Designing a minibinder against D,D-heptose 1,7-bisphosphate phosphatase

A protein surface made largely of loops poses a mixed chemical problem. Aromatic rings, prolines and aliphatic side chains lie beside carboxylates and exposed backbone, so a binder must cover the nonpolar patches while accommodating the polar groups between them. The site considered here, on the bacterial enzyme D,D-heptose 1,7-bisphosphate phosphatase, is of this kind. All structures and outcomes below are predictions from a model, and none has been tested by experiment.

The target sequence is MSVRALFLDRDGTLMVDVGYPSLPEQVELLPGAAEALAALREAGYRLSIISNQSGVGRGYFDAAAVEAVHQRLLDLLAVHGVPIDDAEYCLHAPEDGCDCRKPSPLMIRRSADRLGVDPAQSFMIGDKASDIEAGRRAGCRTILLDPTGAGGTQADFVCRDWEDIVQAVRRITDRPVAAGSRTGSA

The starting binder, of 88 residues, is MEVKELLKIFFLLVEIIRELFPELPDGKEIKFFRDMFEPMLEQFIKYYKHAKNEEEKKKHLRRLLKQLVFLIKMMKEHIEEEKKKKSQ

In silico complex, binder last:
């Protein structure tokens, strides 16, 4: 069983960001996401969705709408041979003062515990600063998906697309970690 | 269809959405539709400006156009339902 996972933001990372999706028809995968996830799953990563869906707390739609959108996303990924191993959704509005909404690391920690993975060998991948901060607080390596390449967060990697993400993850996965010493130049 | 034609459709859809906003009742519904629309537009600007080639531009535009068409359908349905209630 793998000790590492990709913790994945949903909107703007796996699928086109439509603000507050409430219907399955609104789900469109981002280019390259399914192919990238297939490759990284084959490389031994578990896949877990970590999403803020405050549309419920705001009263825009109910939890059933979130489940319907989630199930459609799973169906689309399954067509590409990409099963998702776990998911955590926060349904609270920001003003509710909950413990789980990103940038809180709580959802990542709970998913890591369920999957039996080590956050320090895992990545949090998202398109917003709150994703990067949640990952950082959980002890994950962090990747910001930003087509501008500008960054502006404390992410370990800034990637323009899913192809760049695969390359960044593989550079870490393929390198042995030297025990108790620093690598590279002095 | 070429990127130029897709952009014409994009700008038409944006204008239609803006013309529908004044037709929505004040409150939760207009806020919901605006909270959907603004991220779609922001994502388009970001991805289109930084796409590697014309084929990537087309893919992003087509995906976003589908979502904008769906948004317009949702807004029109809501406006029509509200007009029915007021004509009673």
């Amino acid at each position: 069983m793998s000790v590492r996972a990709l913790f994945l933001d949903r909107d703007g990372t796996l699928m086109v960001d439509v603000g507050y999706p409430s219907l399955p028809e609104q789900v469109e995968l981002l280019p390259g996401a399914a192919e990238a996830l297939a490759a990284l799953r084959e490389a031994g990563y578990r896949l877990s969705i970590i999403s803020n869906q405050s549309g419920v707390g705001r009263g825009y739609f109910d939890a059933a709408a979130v489940e319907a959108v989630h199930q459609r996303l799973l169906d689309l990924l399954a067509v590409h041979g990409v099963p998702i191993d776990d998911a955590e959704y926060c349904l609270h509005a920001p003003e509710d003062g909950c413990d789980c909404r990103k940038p809180s690391p709580l959802m990542i920690r709970r998913s890591a515990d369920r999957l039996g993975v080590d956050p320090a060998q895992s990545f949090m991948i998202g398109d917003k600063a709150s994703d990067i901060e949640a990952g950082r607080r959980a002890g994950c390596r962090t990747i910001l998906l930003d087509p501008t390449g500008a960054g502006g967060t404390q992410a370990d990697f800034v990637c323009r697309d899913w192809e760049d993400i695969v390359q960044a993850v593989r550079r870490i996965t393929d390198r042995p970690v030297a025990a108790g010493s620093r690598t590279g130049s002095a | 269809m070429e990127v130029k034609e897709l952009l014409k459709i994009f700008f038409l859809l944006v204008e239609i959405i803006r013309e529908l906003f004044p037709e929505l009742p004040d409150g939760k519904e207009i806020k919901f539709f605006r909270d959907m629309f603004e991220p779609m537009l922001e994502q388009f600007i970001k991805y289109y400006k930084h796409a590697k080639n014309e084929e990537e531009k087309k893919k992003h535009l087509r995906r976003l156009l589908k979502q904008l068409v769906f948004l317009i359908k949702m807004m029109k349905e809501h406006i029509e339902e509200e007009k029915k209630k007021k004509s009673q």

The binder presents its second and third helices. Helix 2 runs from the target's G59, Y60 and F61, across the loop from V16 to Y20, to P147 and T148. Helix 3 lies against the target stretch from L23 to P31, and K52, in the binder's connecting loop, pairs with target D161 and E163. Substitutions are always in the binder. Each variant is compared with the parent sequence, meaning the best design so far, and replaces it only if it ranks higher.

The M36Y+Y47D variant is predicted to engage the target far less strongly than the parent sequence does. In the parent, M36 rests on target Y20 and Y47 on target P147, whereas the variant cannot be placed reliably on the target. A short, charged aspartate is probably a poor cover for a proline ring, although the bulkier residue at 36 could also be responsible.

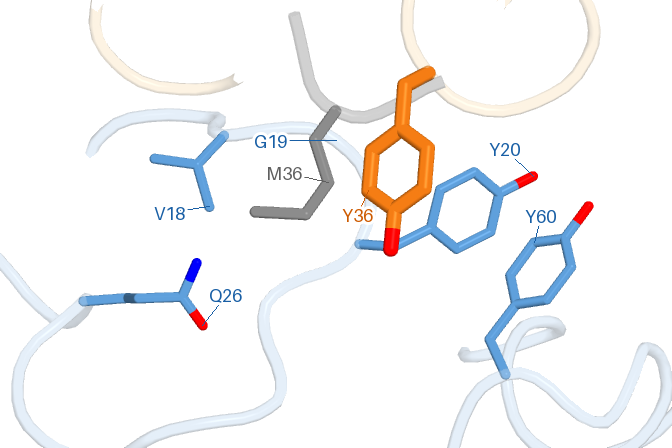
M36Y near target V18, Y20 and Q26, with the old side chain gray, the new one orange and target residues blue. Dashes in these pictures mark polar contacts in a single prediction; only those that persist from model to model count as bonds in the text.

For M40I+Q43H, predicted affinity is severely compromised. Both helix 2 positions keep their neighbors, target V18 for position 40 and target V16 and D17 for 43, but the glutamine's hydrogen bond to the D17 backbone disappears. Farther off, binder K28 loses its bond to the target G59 backbone, and K52 its salt bridge to target D161. The local changes alone seem too small to explain the result.

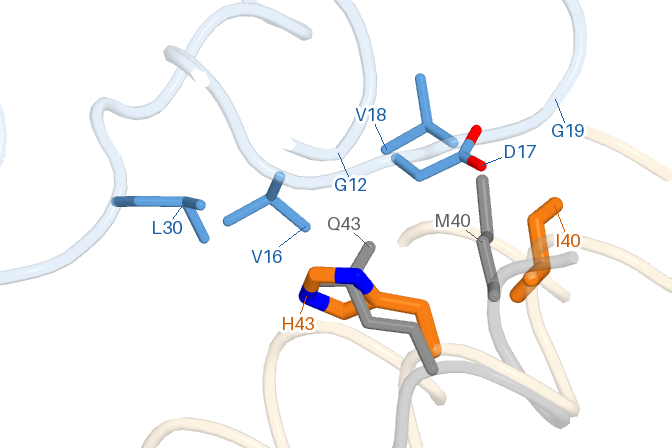
Q43H and M40I beside target V16, D17 and V18.

Binding after K46G+Y47W+H50D is expected to be much weaker. All three original residues sit late in helix 2 and lie against target P147, with K46 and H50 also reaching T148. No dependable complex emerges for the variant. Glycine removes a side chain and tends to loosen a helix, while aspartate offers little nonpolar surface, so the result says little about the tryptophan itself.

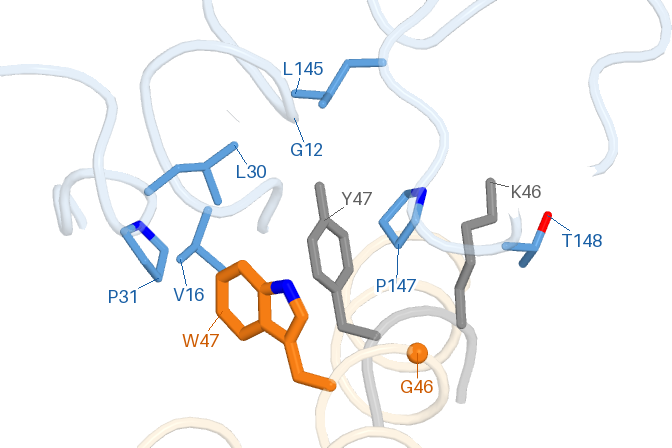
Y47W and K46G near target L145, P147 and T148.

The K31E+F32M variant engages the target far less strongly in the model. Early in helix 2, K31 hydrogen bonds to target Y60 but lies near the like charge of target R58. Glutamate removes that repulsion, yet only grazes Y60. Meanwhile, F32 contacts target Y20, Y60 and F61, and methionine keeps only Y60. Backbone hydrogen bonds from binder K28 and Q67 also vanish, so the loss may be spread across the interface.

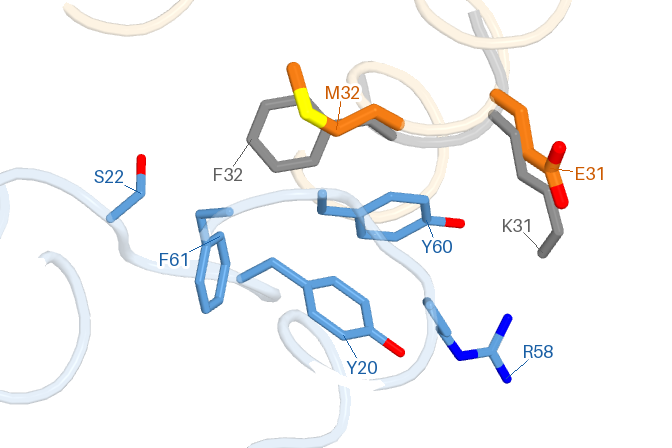
F32M and K31E with target Y20, R58, Y60 and F61.

With M36N+Q43H, predicted affinity improves. N36 trades the methionine's packing on target Y20 for a hydrogen bond to target Q26, and H43 lies against target V16 and D17. Binder Q67 gains a bond to the target E25 backbone, although F32 slips off Y20. A small amide plausibly suits the polar groups around position 36, but neither substitution is tested alone. Both are carried forward in the new parent sequence.

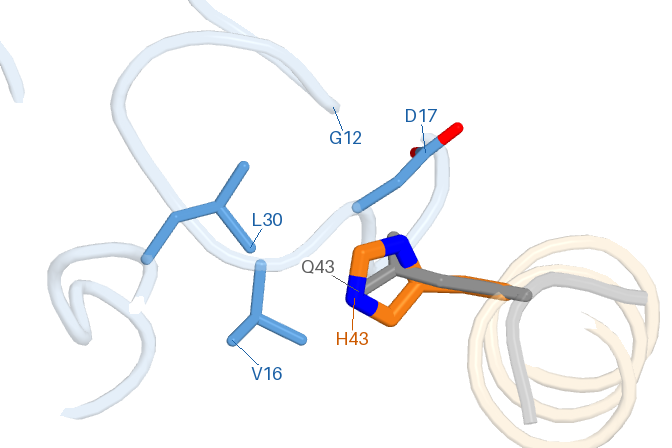
Q43H beside target V16, D17 and L30.

Modelled binding after F32M+M40I is much weaker. Position 32 keeps target Y60 but loses F61, and position 40 still meets target V18. Elsewhere, binder N36 moves from target Q26 to Y20, the salt bridge to target E28 passes from binder K66 to R63, and Q67 loses its new backbone bond. These exchanges do not clearly account for so large a drop.

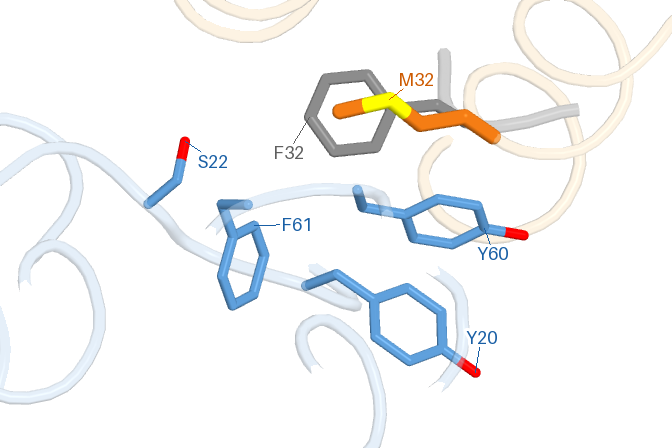
F32M beside target Y20, Y60 and F61.

The N36R+P39A+Y47R variant is predicted to bind far less strongly than its parent, and its position on the target is uncertain. The residues replaced had bonded to target Q26, rested on G19, and covered L30 and P147, respectively. Arginine may be too long for position 36 or too polar for 47, where a charged residue has again accompanied the loss of a defined complex.

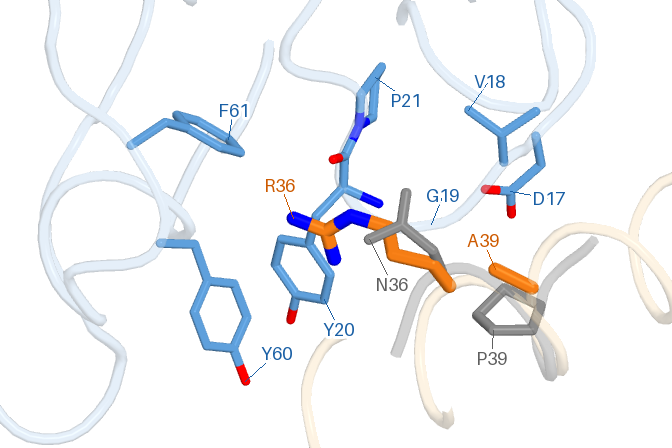
N36R and P39A, with the variant laid onto the parent's pose, near target V18, G19 and Y20.

Predicted affinity for K31R+F32Y+H43F+K46H is compromised. Y32 adds hydrogen bonds to target S22 and the Y20 backbone, while R31 makes only glancing contact with target Y60. F43 exchanges target D17 for L30, and H46 bonds to target D146 but gives up T148. New hydrogen bonds need not be a net gain, since polar groups must shed water to form them, but the cause here is unresolved.

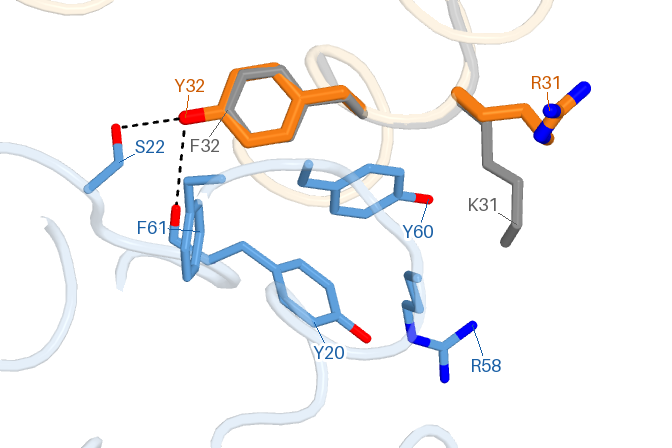
F32Y and K31R with target Y20, S22, R58 and Y60.

Binding after K31V+M40N+H43Y is computed to be much weaker, with no reliable placement of the binder. Valine removes the charge near target R58, asparagine shortens the side chain covering target V18, and tyrosine enlarges the ring against target V16 and D17. Both variants with a six-membered ring at 43 fare worse than their parent, which hints at limited room, though each carries other changes.

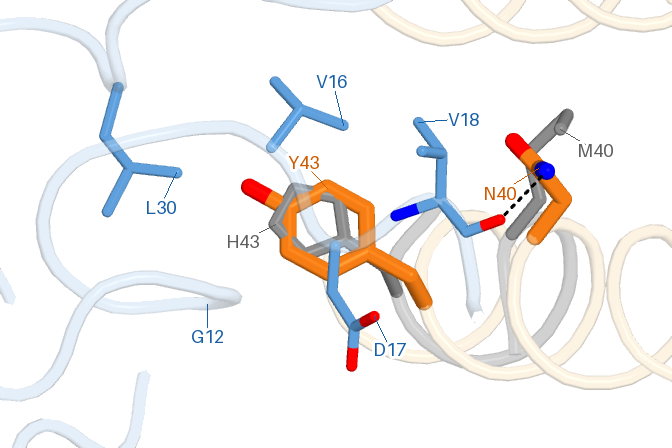
H43Y and M40N near target V16, D17 and V18.

The Y47W+K59T+F70I variant is predicted to engage the target more strongly than the parent sequence does. Where tyrosine met target L30 and P147, tryptophan meets L145 and P147, and its broad ring plausibly covers this nonpolar patch better. On helix 3, T59 brushes target P31, and I70 keeps target E25 and Q26 while releasing L23. Binder N36 now bonds to the target Y20 backbone instead of Q26. All three substitutions enter the parent sequence and share the credit.

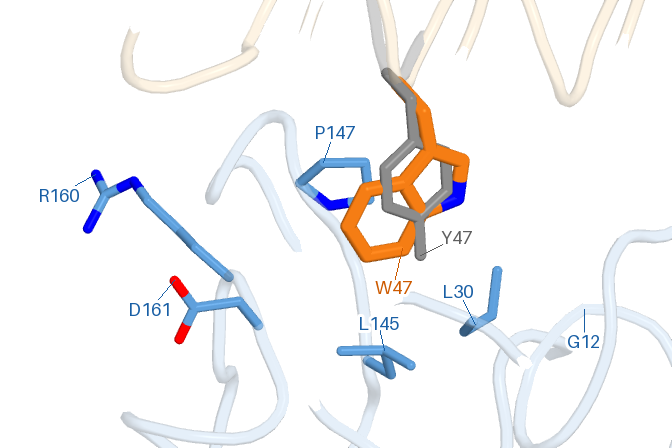
Y47W among target L30, L145 and P147.

Computed affinity improves with K4E+P39A+R63H+K66R. On helix 3, H63 gives up the arginine's bond to the target L29 backbone but adds V16 to its contacts with E28 and P31. R66 keeps the salt bridge to target E28 and also bonds to the E25 backbone, a double role suited to a guanidinium group. A39 touches the target only lightly, though replacing proline may steady helix 2, and E4 in helix 1 has no lasting contact. All four are carried forward.

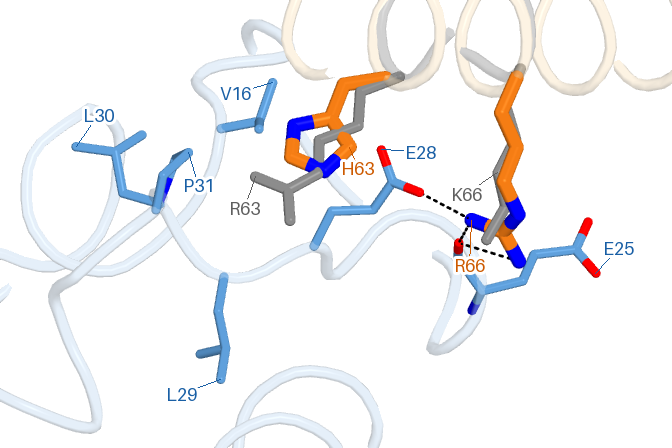
R63H and K66R with target V16, E25, E28 and P31.

Binding after K31Q+A39D+R66E+I70M is predicted to be weaker. E66 replaces the salt bridge with a like charge beside target E28, and D39 brings another carboxylate close to target D17. Position 31 still only skims target Y60, and position 70 keeps target E25 and Q26. Electrostatic repulsion is the likeliest explanation.

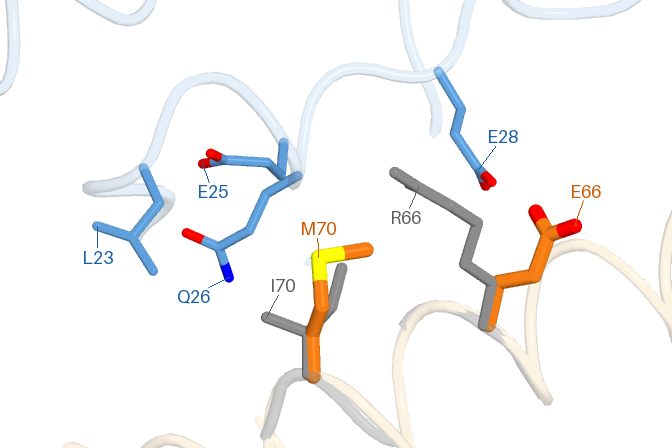
I70M and R66E near target E25, Q26 and E28.

The K31E+F32M+M40I variant engages the target less strongly than its parent in the model. E31 gains packing and a hydrogen bond with target Y60, M32 keeps all three aromatic partners of the phenylalanine, and I40 stays on target V18. The contacts offer no explanation for the decline.

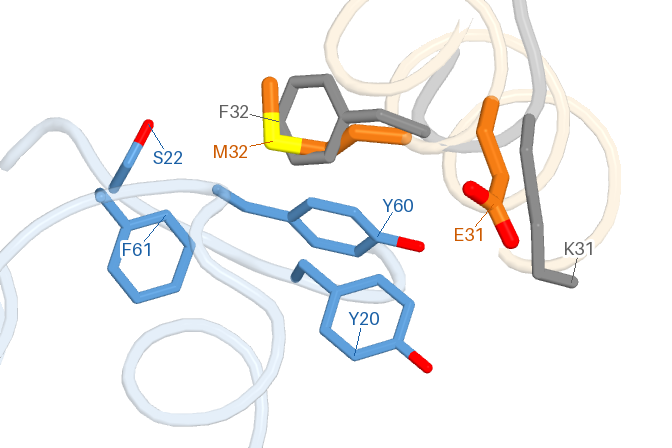
F32M and K31E against target Y20, Y60 and F61.

Predicted affinity is essentially unaltered by F32M+Y48F+V69R, so the parent sequence stays. Positions 48 and 69 have no persistent target contact before or after. M32 retains only target Y60, suggesting that this parent can spare the contacts from position 32 to Y20 and F61.

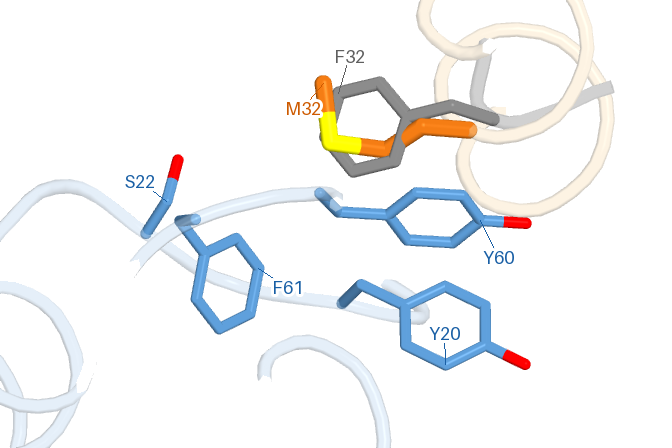
F32M near target Y20, S22, Y60 and F61.

Expected binding after I30K+F32M+N36Q+K84A is about the same. Q36 no longer packs on target Y20 but preserves the hydrogen bond to its backbone, which either amide can evidently supply. M32 meets target Y60 and F61, while binder positions 30 and 84 stay clear of the target. None of the four is kept.

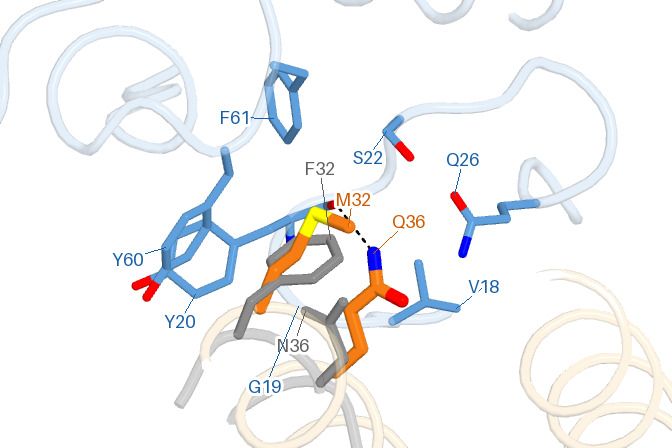
N36Q and F32M with target Y20, Y60 and F61.

The L61A+K86A variant is predicted to bind less strongly than the parent sequence. Neither helix 3 position has a steady target contact, yet binder D35 loses target Y20 and binder H63 loses target P31. Trimming a leucine may weaken the packing that holds the binder's helices in place, although K86A cannot be excluded.

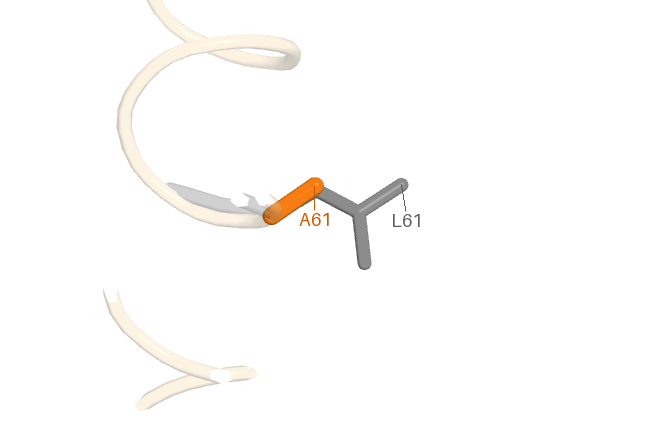
L61A in the binder, with no target residue close enough to be drawn.

For K28I+M40Q, computed affinity is roughly unaltered, and the parent is retained. I28 packs against target G59 and Y60 but cannot make the lysine's bond to the G59 backbone. Q40 keeps its contact with target V18 and adds a bond to that residue's backbone. The loss and the gain may offset each other.

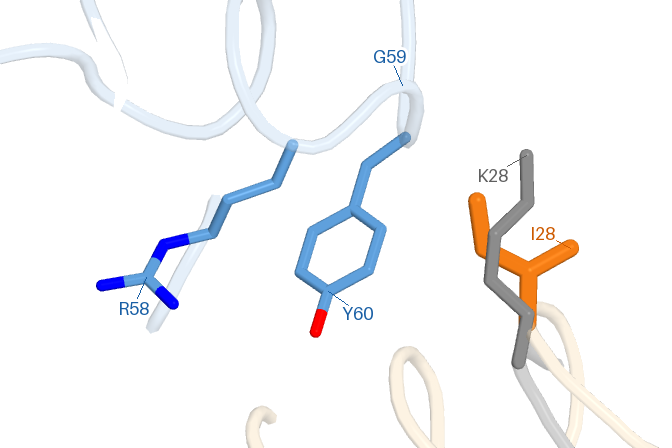
K28I beside target R58, G59 and Y60.

Binding after F32M+M40I, now made in the current parent, is predicted to be about the same, and the pair is not adopted. M32 contacts target Y20, Y60 and F61, and I40 contacts V18, just as the residues they replace do. The same pair was very costly in an earlier parent, so tolerance appears to depend on the rest of the binder. The comparison also points to K31E as the liability in K31E+F32M+M40I, despite its added hydrogen bond.

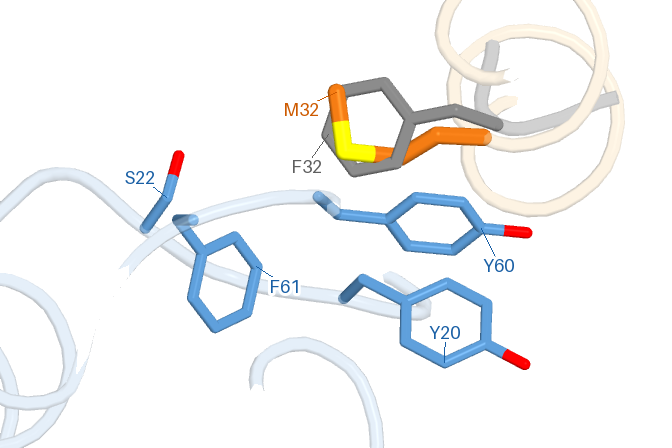
F32M with target Y20, Y60 and F61.

The best design overall carries K4E+M36N+P39A+Q43H+Y47W+K59T+R63H+K66R+F70I. It has a confidently modelled interface and is predicted to bind far better than the starting binder.

Its sequence is MEVEELLKIFFLLVEIIRELFPELPDGKEIKFFRDNFEAMLEHFIKWYKHAKNEEEKKTHLRHLLRQLVILIKMMKEHIEEEKKKKSQ

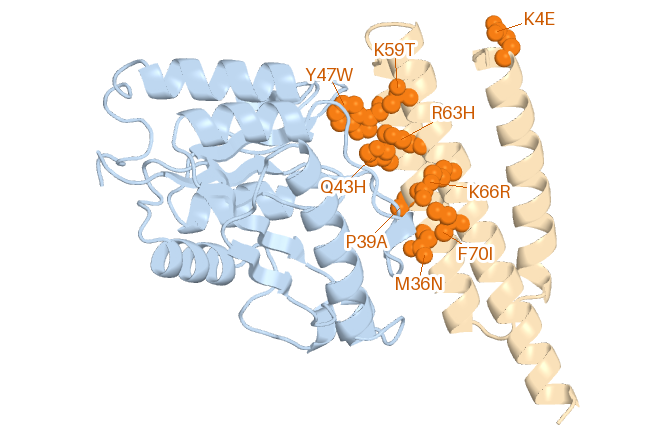
The whole final complex, with the target pale blue, the binder pale orange and side chains that differ from the start as orange spheres.

The predictions favor a binder that covers the target's nonpolar patches and bonds to the backbone between them. Along helix 2, this means phenylalanine, or in the improved binder methionine, at 32 against target Y20, Y60 and F61, and an amide at 36 for the Y20 backbone. Position 40 needs to cover target V18, and methionine, isoleucine and glutamine can each do so in the improved binder. Histidine at 43 fits against target V16 and D17, while tryptophan at 47 covers L30, L145 and P147, flanked by binder K46 and H50.

Along helix 3, the favored design has histidine at 63 against target V16 and P31, glutamine at 67 bonding to the Q26 backbone, and isoleucine at 70 against E25 and Q26. Positive charges face the target's acids, with R66 at E28 and K52 at D161 and E163. The predictions disfavor acids at binder positions 31, 39 and 66, charge at 47, large residues at 36, six-membered rings at 43, and trimming K46, H50 or L61. Because the substitutions were made in groups, most of these preferences remain inferences about combinations.